The target was a two-component system response regulator from an Omnitrophica bacterium, possibly a single domain of the protein. Its site comprised helical surfaces and neighbouring loops, mixing nonpolar and charged side chains.

Target sequence: MLMNGDVKKAKISVIDDEKDLVEALKDFLEPRNFTVSFAYDGRSGLEIIRKEKPDVVLLDIAMPDIDGRDVLVELKNNDDTKDIPVIMLTCKSAQVEIDYGMELGASAYITKPYESPHLLRQIAHVLDEKRSEDFKEKQ

Starting binder, a 65-residue minibinder: SGLFRERLRGMSREELRRAREELADAFGDFLFEQYQRPERPIDREAFRYFDEFFSEFEEELRRLQ

A model of the two together, with the target as the first chain:
Amino acid sequence: MLMNGDVKKAKISVIDDEKDLVEALKDFLEPRNFTVSFAYDGRSGLEIIRKEKPDVVLLDIAMPDIDGRDVLVELKNNDDTKDIPVIMLTCKSAQVEIDYGMELGASAYITKPYESPHLLRQIAHVLDEKRSEDFKEKQ
Amino acid sequence: SGLFRERLRGMSREELRRAREELADAFGDFLFEQYQRPERPIDREAFRYFDEFFSEFEEELRRLQ
């Protein structure tokens, strides 16, 4: 007999220096039963990700202190965070740049501008993939 | 389905965006419900159904640009 303890909301960390974008994402996601944490630069982003252990990270490349791709590499090189799926958000749409981010371990790549329902769809795909992998490991 | 696609073709751009917002709300509720039961497999048929509807809205909105 399994004990079910906690109400669970998927946890999303948003790392992007554009404050208006972050606020819009919170306003879109929180009513849809996500828990959202955020940071406006790469260093604070790494700290909040380690603290919150989110289910998905939304990560901008162009930040004032650290390139988001370097943040991605750091996350993937740490056992505590390497399994957290990362969706890169960027104005860079060249296929070479997208391929590079995917080689570094990104789970998806979304170019700006995007519409919030499209982002929700991508978040859902990433969560579904992660949950399916977790379910298989417990078999 | 072909009937669903025909309905979308009859909608204005504003109607399509509004309907997509309603779908996003329903999808959020679905995902929340699935997350309450981590010991059960996700309902993949329902997930695919939502995903297909999103795809149809996005395709039709693109056509109306």

All structures were computer models of the complex, and every binding outcome was predicted from them rather than measured. Each variant altered the binder and was compared with the baseline, the best design up to that point.

## Variant 1: Glu21Asp

Glu21, in binder helix 2, formed a salt bridge with target Arg32. Shortening it to Asp was predicted to be neutral, and the baseline was kept. Asp21 only grazed target Arg32 and Pro117, suggesting that this bridge was dispensable.

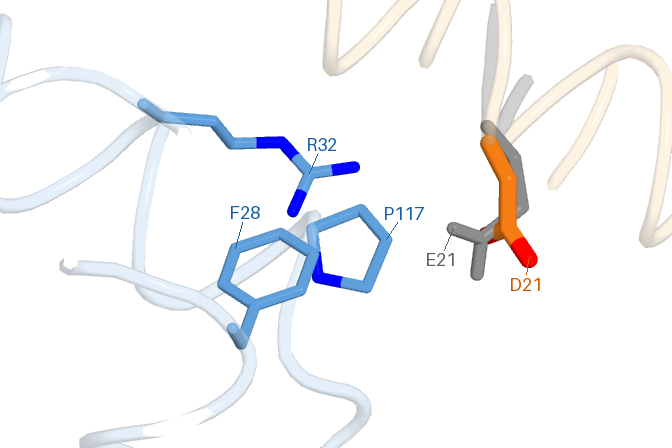
Glu21Asp near target Phe28, Arg32 and Pro117, with the old side chain gray, the new one orange and target residues blue. The close-ups each come from a single predicted structure, whose polar contacts are dashed; the text follows the consensus of the predictions, so the two can differ.

## Variant 2: Ile42Thr

Ile42, in the loop between binder helices 2 and 3, lay against target Asp128. With Thr there, the design scored far above the baseline and replaced it. Thr42 hydrogen-bonded to target Asp128 and Arg131, although binder Arg44 stopped packing against Asp128. A hydroxyl probably suited these charged neighbours better than a purely hydrocarbon side chain.

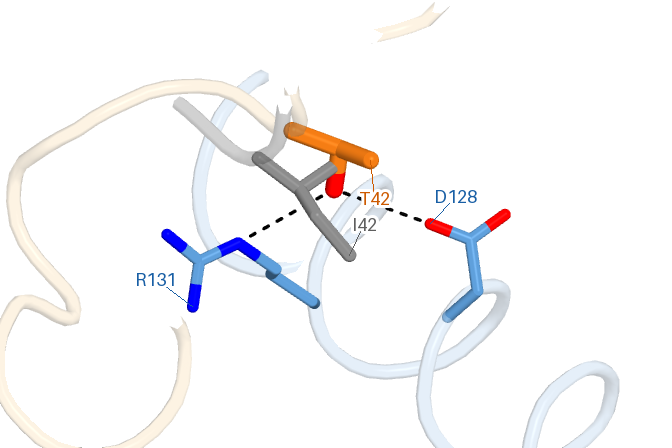
Ile42Thr with target Asp128 and Arg131.

## Variant 3: Ala24Met

Ala24, in helix 2, rested against target Arg32. The change to Met was predicted to be deleterious and was not kept. Met24 reached target Phe28, Ser116, Pro117 and Leu120, but binder Arg20 lost its salt bridge to target Glu115, and binder Glu58 its hydrogen bond to target His118. These losses may have outweighed the added packing.

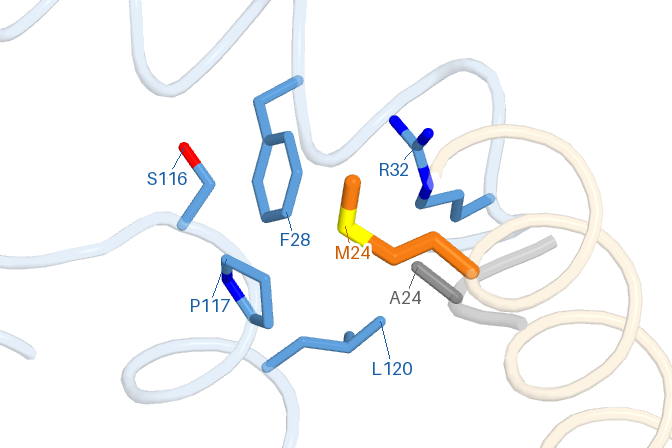
Ala24Met with target Phe28, Arg32, Ser116, Pro117 and Leu120.

## Variant 4: Arg40His

Loop residue Arg40 made a backbone hydrogen bond with target Arg131. His scored about level with it, leaving the baseline unchanged. The bond persisted, as would be expected of a contact that depended little on the side chain.

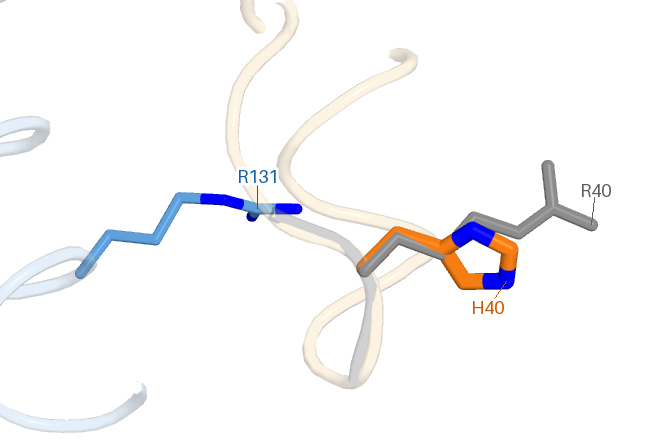
Arg40His with target Arg131.

## Variant 5: Arg20Gln

Arg20, in helix 2, formed a salt bridge with target Glu115 and leaned on target Pro117. The predicted effect of Gln was positive, and this variant became the baseline. Gln20 kept the proline contact without the bridge. The contacts did not explain the gain, though a shorter, uncharged residue may have fitted more easily.

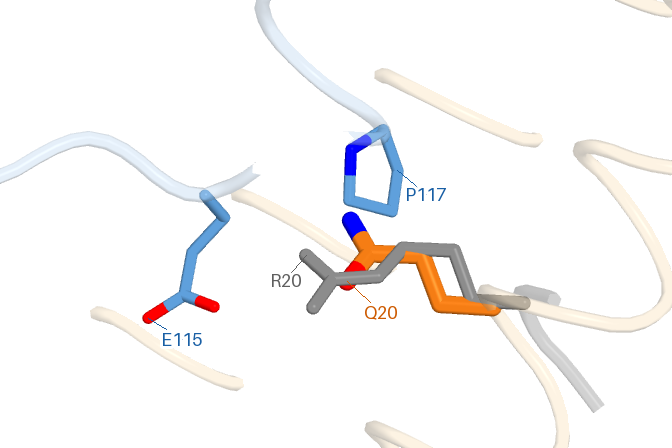
Arg20Gln with target Glu115 and Pro117.

## Variant 6: Ser55Asp

Binder Ser55, in helix 3, made only slight contact with target Arg121. Asp was predicted to be neutral and was not adopted. It formed a salt bridge with Arg121, while binder Asp51 gained a backbone hydrogen bond to that arginine and binder Ala24 met target Pro117. Since binder Asp51 and Glu58 already flanked Arg121, another acid may have added little.

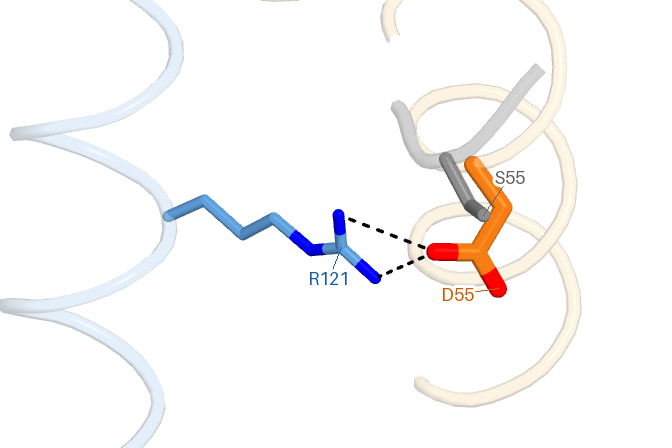
Ser55Asp with target Arg121.

## Variant 7: Glu21Asp

Glu21, still paired with target Arg32, was changed to Asp on the baseline containing Gln20 and Thr42. The model found no appreciable difference, so Glu stayed. Asp21 again just brushed target Arg32 and Pro117, reinforcing the inference that this bridge contributed little.

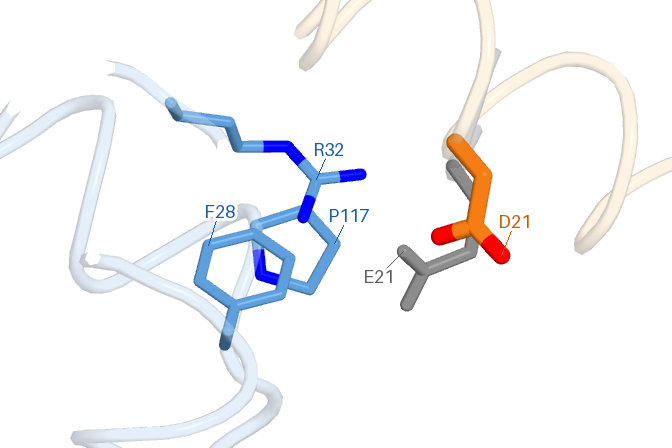
Glu21Asp near target Phe28, Arg32 and Pro117.

## Variant 8: Phe32Trp

Binder Phe32, in helix 2, packed against target Val7 and Asn33. Trp was expected to hurt binding and was discarded. It touched the same two residues, so the larger ring may have added bulk without finding useful surface.

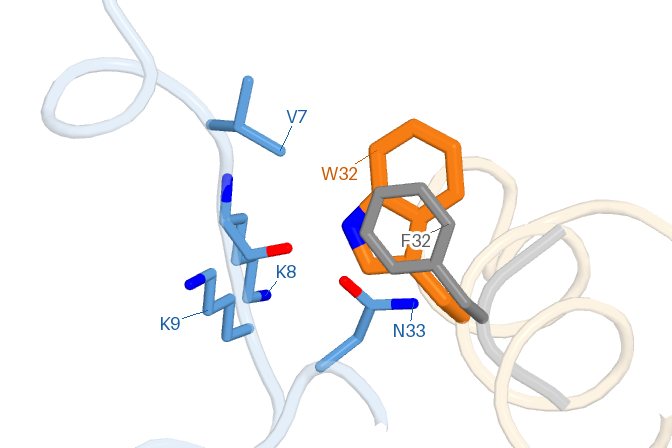
Phe32Trp with target Val7, Lys8, Lys9 and Asn33.

## Variant 9: Leu31Phe

Leu31, in helix 2, sat against target Ala124. By the model, the Phe variant was far less likely to bind, and Leu was retained. Phe31 contacted target Phe34 and Leu127 as well as Ala124. Despite the nonpolar surroundings, the rigid ring was plausibly too large for the space.

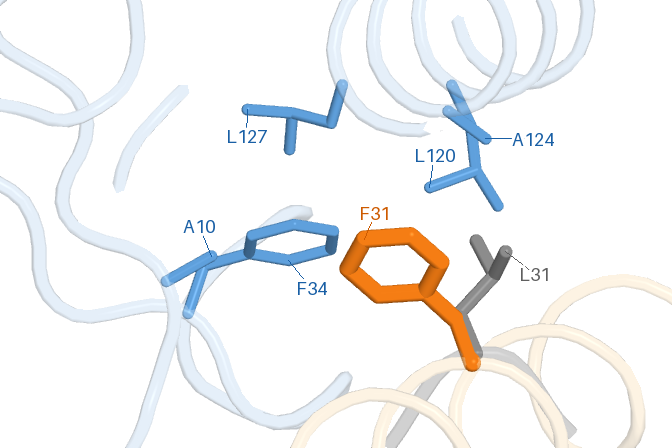
Leu31Phe with target Ala10, Phe34, Leu120, Ala124 and Leu127.

## Variant 10: Arg37Asn and Glu58Ser

Loop residue Arg37 made a backbone hydrogen bond with target Arg131. Glu58, in helix 3, packed against target His118 and Arg121, hydrogen-bonding to the first and forming a salt bridge with the second. Changed together to Asn and Ser, they scored below the baseline, and neither change was kept.

Asn37 preserved the backbone bond, whereas Ser58 had no lasting target contact. Binder Gln34 gained packing against target Arg131, and binder Arg17 lost a salt bridge to target Glu115. Losing the Glu58 contacts was a plausible cause, but the two changes were not tested separately.

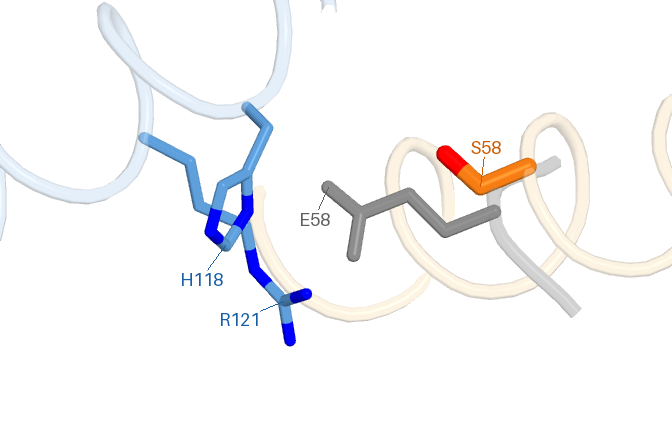
Glu58Ser with target His118 and Arg121.

## Variant 11: Phe54Tyr

Phe54, in helix 3, lay across target Pro117 and Arg121. Tyr was predicted to be deleterious, so the baseline stood. The contacts were unchanged and gave no clear explanation, although the added hydroxyl may have lacked a partner.

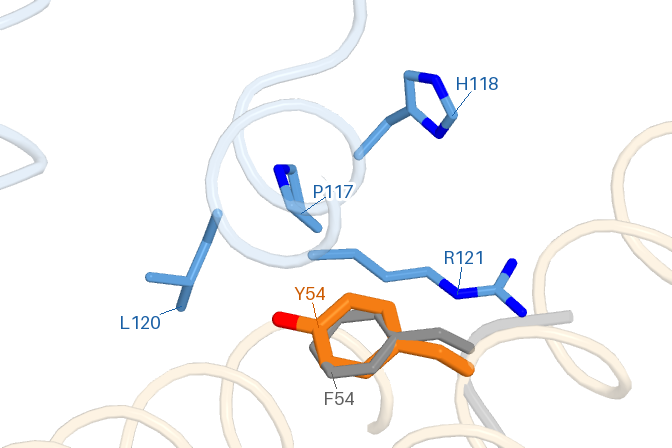
Phe54Tyr with target Pro117, His118, Leu120 and Arg121.

## Variant 12: Asp25Trp

Asp25, in helix 2, formed a salt bridge with target Arg32. The Trp variant was about as likely to bind, by the model, and was not carried forward. Trp25 packed against target Pro31 and Arg32, and binder Ala24 gained contact with target Pro117. This packing may have compensated for the lost charge pair.

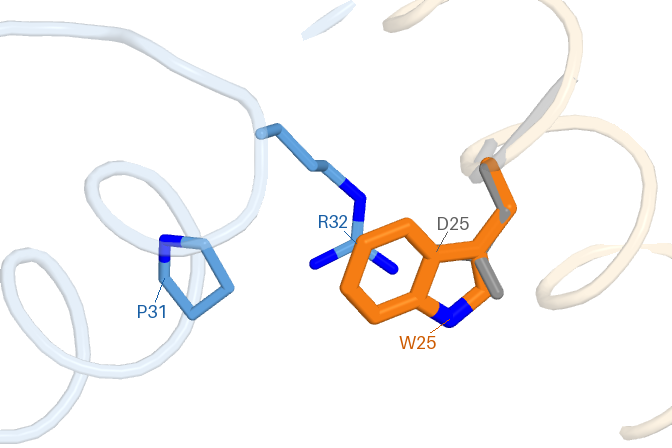
Asp25Trp with target Pro31 and Arg32.

## Variant 13: Gln36Phe

Gln36, at the end of helix 2, hydrogen-bonded to the backbone of target Lys8. Phe scored far below the baseline and was rejected. Its ring rested on target Val7 but could not make the hydrogen bond, which had probably anchored the binder to this target loop.

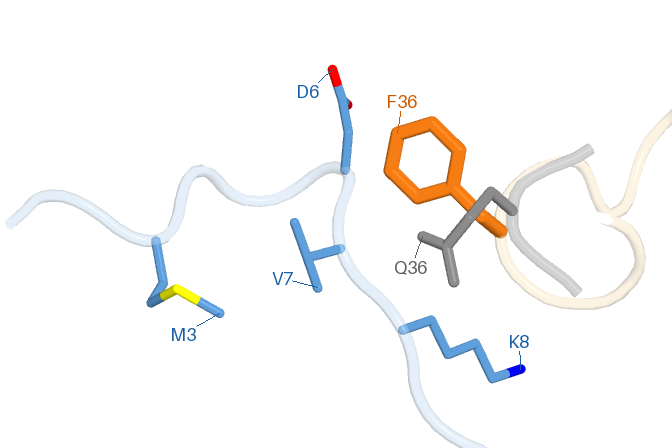
Gln36Phe with target Met3, Asp6, Val7 and Lys8.

## Variant 14: Ala24Met

Ala24, which in this baseline touched target Phe28, was again changed to Met. This time the change was predicted to be beneficial, and it entered the baseline. Met24 packed against target Phe28, Ser116, Pro117 and Leu120, while binder Glu58 lost its contacts with target His118.

The only sequence difference from variant 3 was Gln in place of Arg at binder position 20, a helical turn away. With no Arg20 salt bridge to disrupt, filling this largely nonpolar patch may have become a net gain.

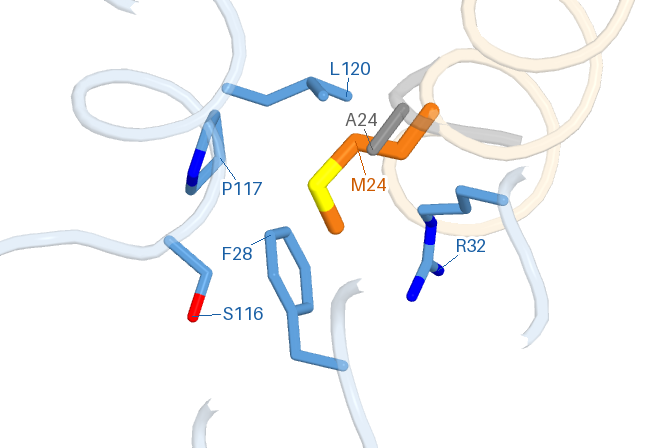
Ala24Met with target Phe28, Arg32, Ser116, Pro117 and Leu120.

## Variant 15: Asp25Glu

Asp25, still bridged to target Arg32, was lengthened to Glu. The predicted effect was negative, and Asp remained. Glu25 held no stable contact with the target. Unlike Trp earlier, it apparently gave up the salt bridge without providing packing in return.

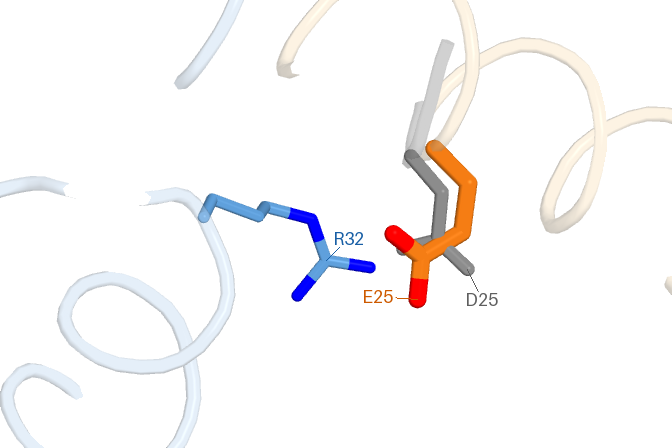
Asp25Glu with target Arg32.

## Variant 16: Tyr35Ala

Tyr35, in helix 2, packed against target Lys8, Lys9, Ala10 and Asp55, and hydrogen-bonded to that aspartate. Truncation to Ala was predicted to be neutral, and the baseline kept Tyr. Ala35 only skimmed target Lys8 and Arg131. The contacts did not explain why removing the ring mattered so little.

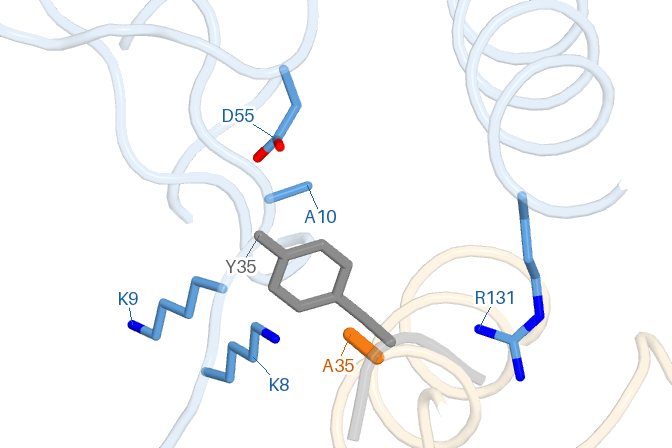
Tyr35Ala with target Lys8, Lys9, Ala10, Asp55 and Arg131.

## Variant 17: Phe32Leu and Ser55Asp

Binder Phe32 packed against target Val7, Lys9 and Asn33, and binder Ser55 now hydrogen-bonded to target Arg121. Changing them to Leu and Asp was expected to help binding, and both changes were kept.

Leu32 retained the same partners, and binder Asp55 formed a salt bridge with target Arg121. Binder Gly28 and Asp51 gained backbone hydrogen bonds to target Asn33 and Arg121, respectively. A smaller residue at position 32 may have seated helix 2 better, consistent with the Trp result. However, Leu32 was never tested alone, and Ser55Asp had been neutral only on an earlier baseline, so neither could be given the credit.

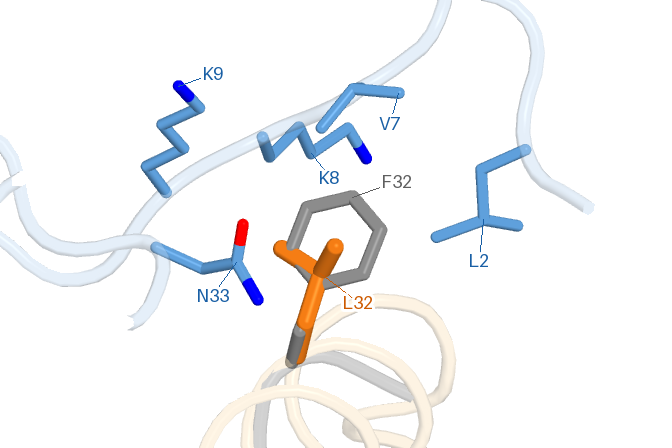
Phe32Leu with target Leu2, Val7, Lys8, Lys9 and Asn33.

## Final design and target preferences

Variant 17 was the best design overall, carrying Arg20Gln, Ala24Met, Phe32Leu, Ile42Thr and Ser55Asp. It scored far above the starting binder, and its interface was predicted with confidence.

Final sequence: SGLFRERLRGMSREELRRAQEELMDAFGDFLLEQYQRPERPTDREAFRYFDEFFDEFEEELRRLQ

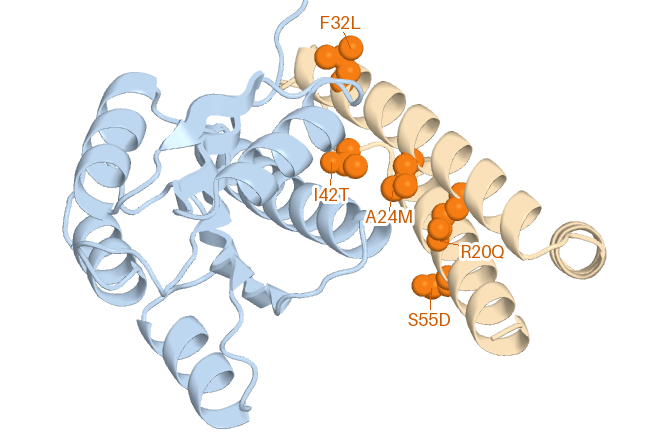
The final complex, with the target pale blue, the binder pale orange and side chains differing from the start shown as orange spheres.

The predictions favored well-placed polar groups at two binder positions: Thr42 against target Asp128 and Arg131, and Gln36 against the backbone of target Lys8. Between them they favored nonpolar side chains of suitable size: Leu31 on target Ala124, Phe54 on target Pro117 and Arg121, and Met24 on the patch around target Phe28 and Leu120, provided binder position 20 was Gln rather than Arg. Binder Leu32 was favored together with Asp55, which joined binder Asp51 and Glu58 around target Arg121. Binder Phe27, Arg44 and Phe47 also lined the modelled interface but were not varied.

Binder positions 21, 35 and 40 tolerated the changes tried, and position 25 accepted Asp or Trp but fared worse with Glu. The predictions argued most strongly against Phe at binder position 31 or 36, and also against Trp32, Tyr54 and the pairing of Asn37 with Ser58. Overall, they favored matching each side chain's size and polarity to its surroundings over simply adding contacts or salt bridges.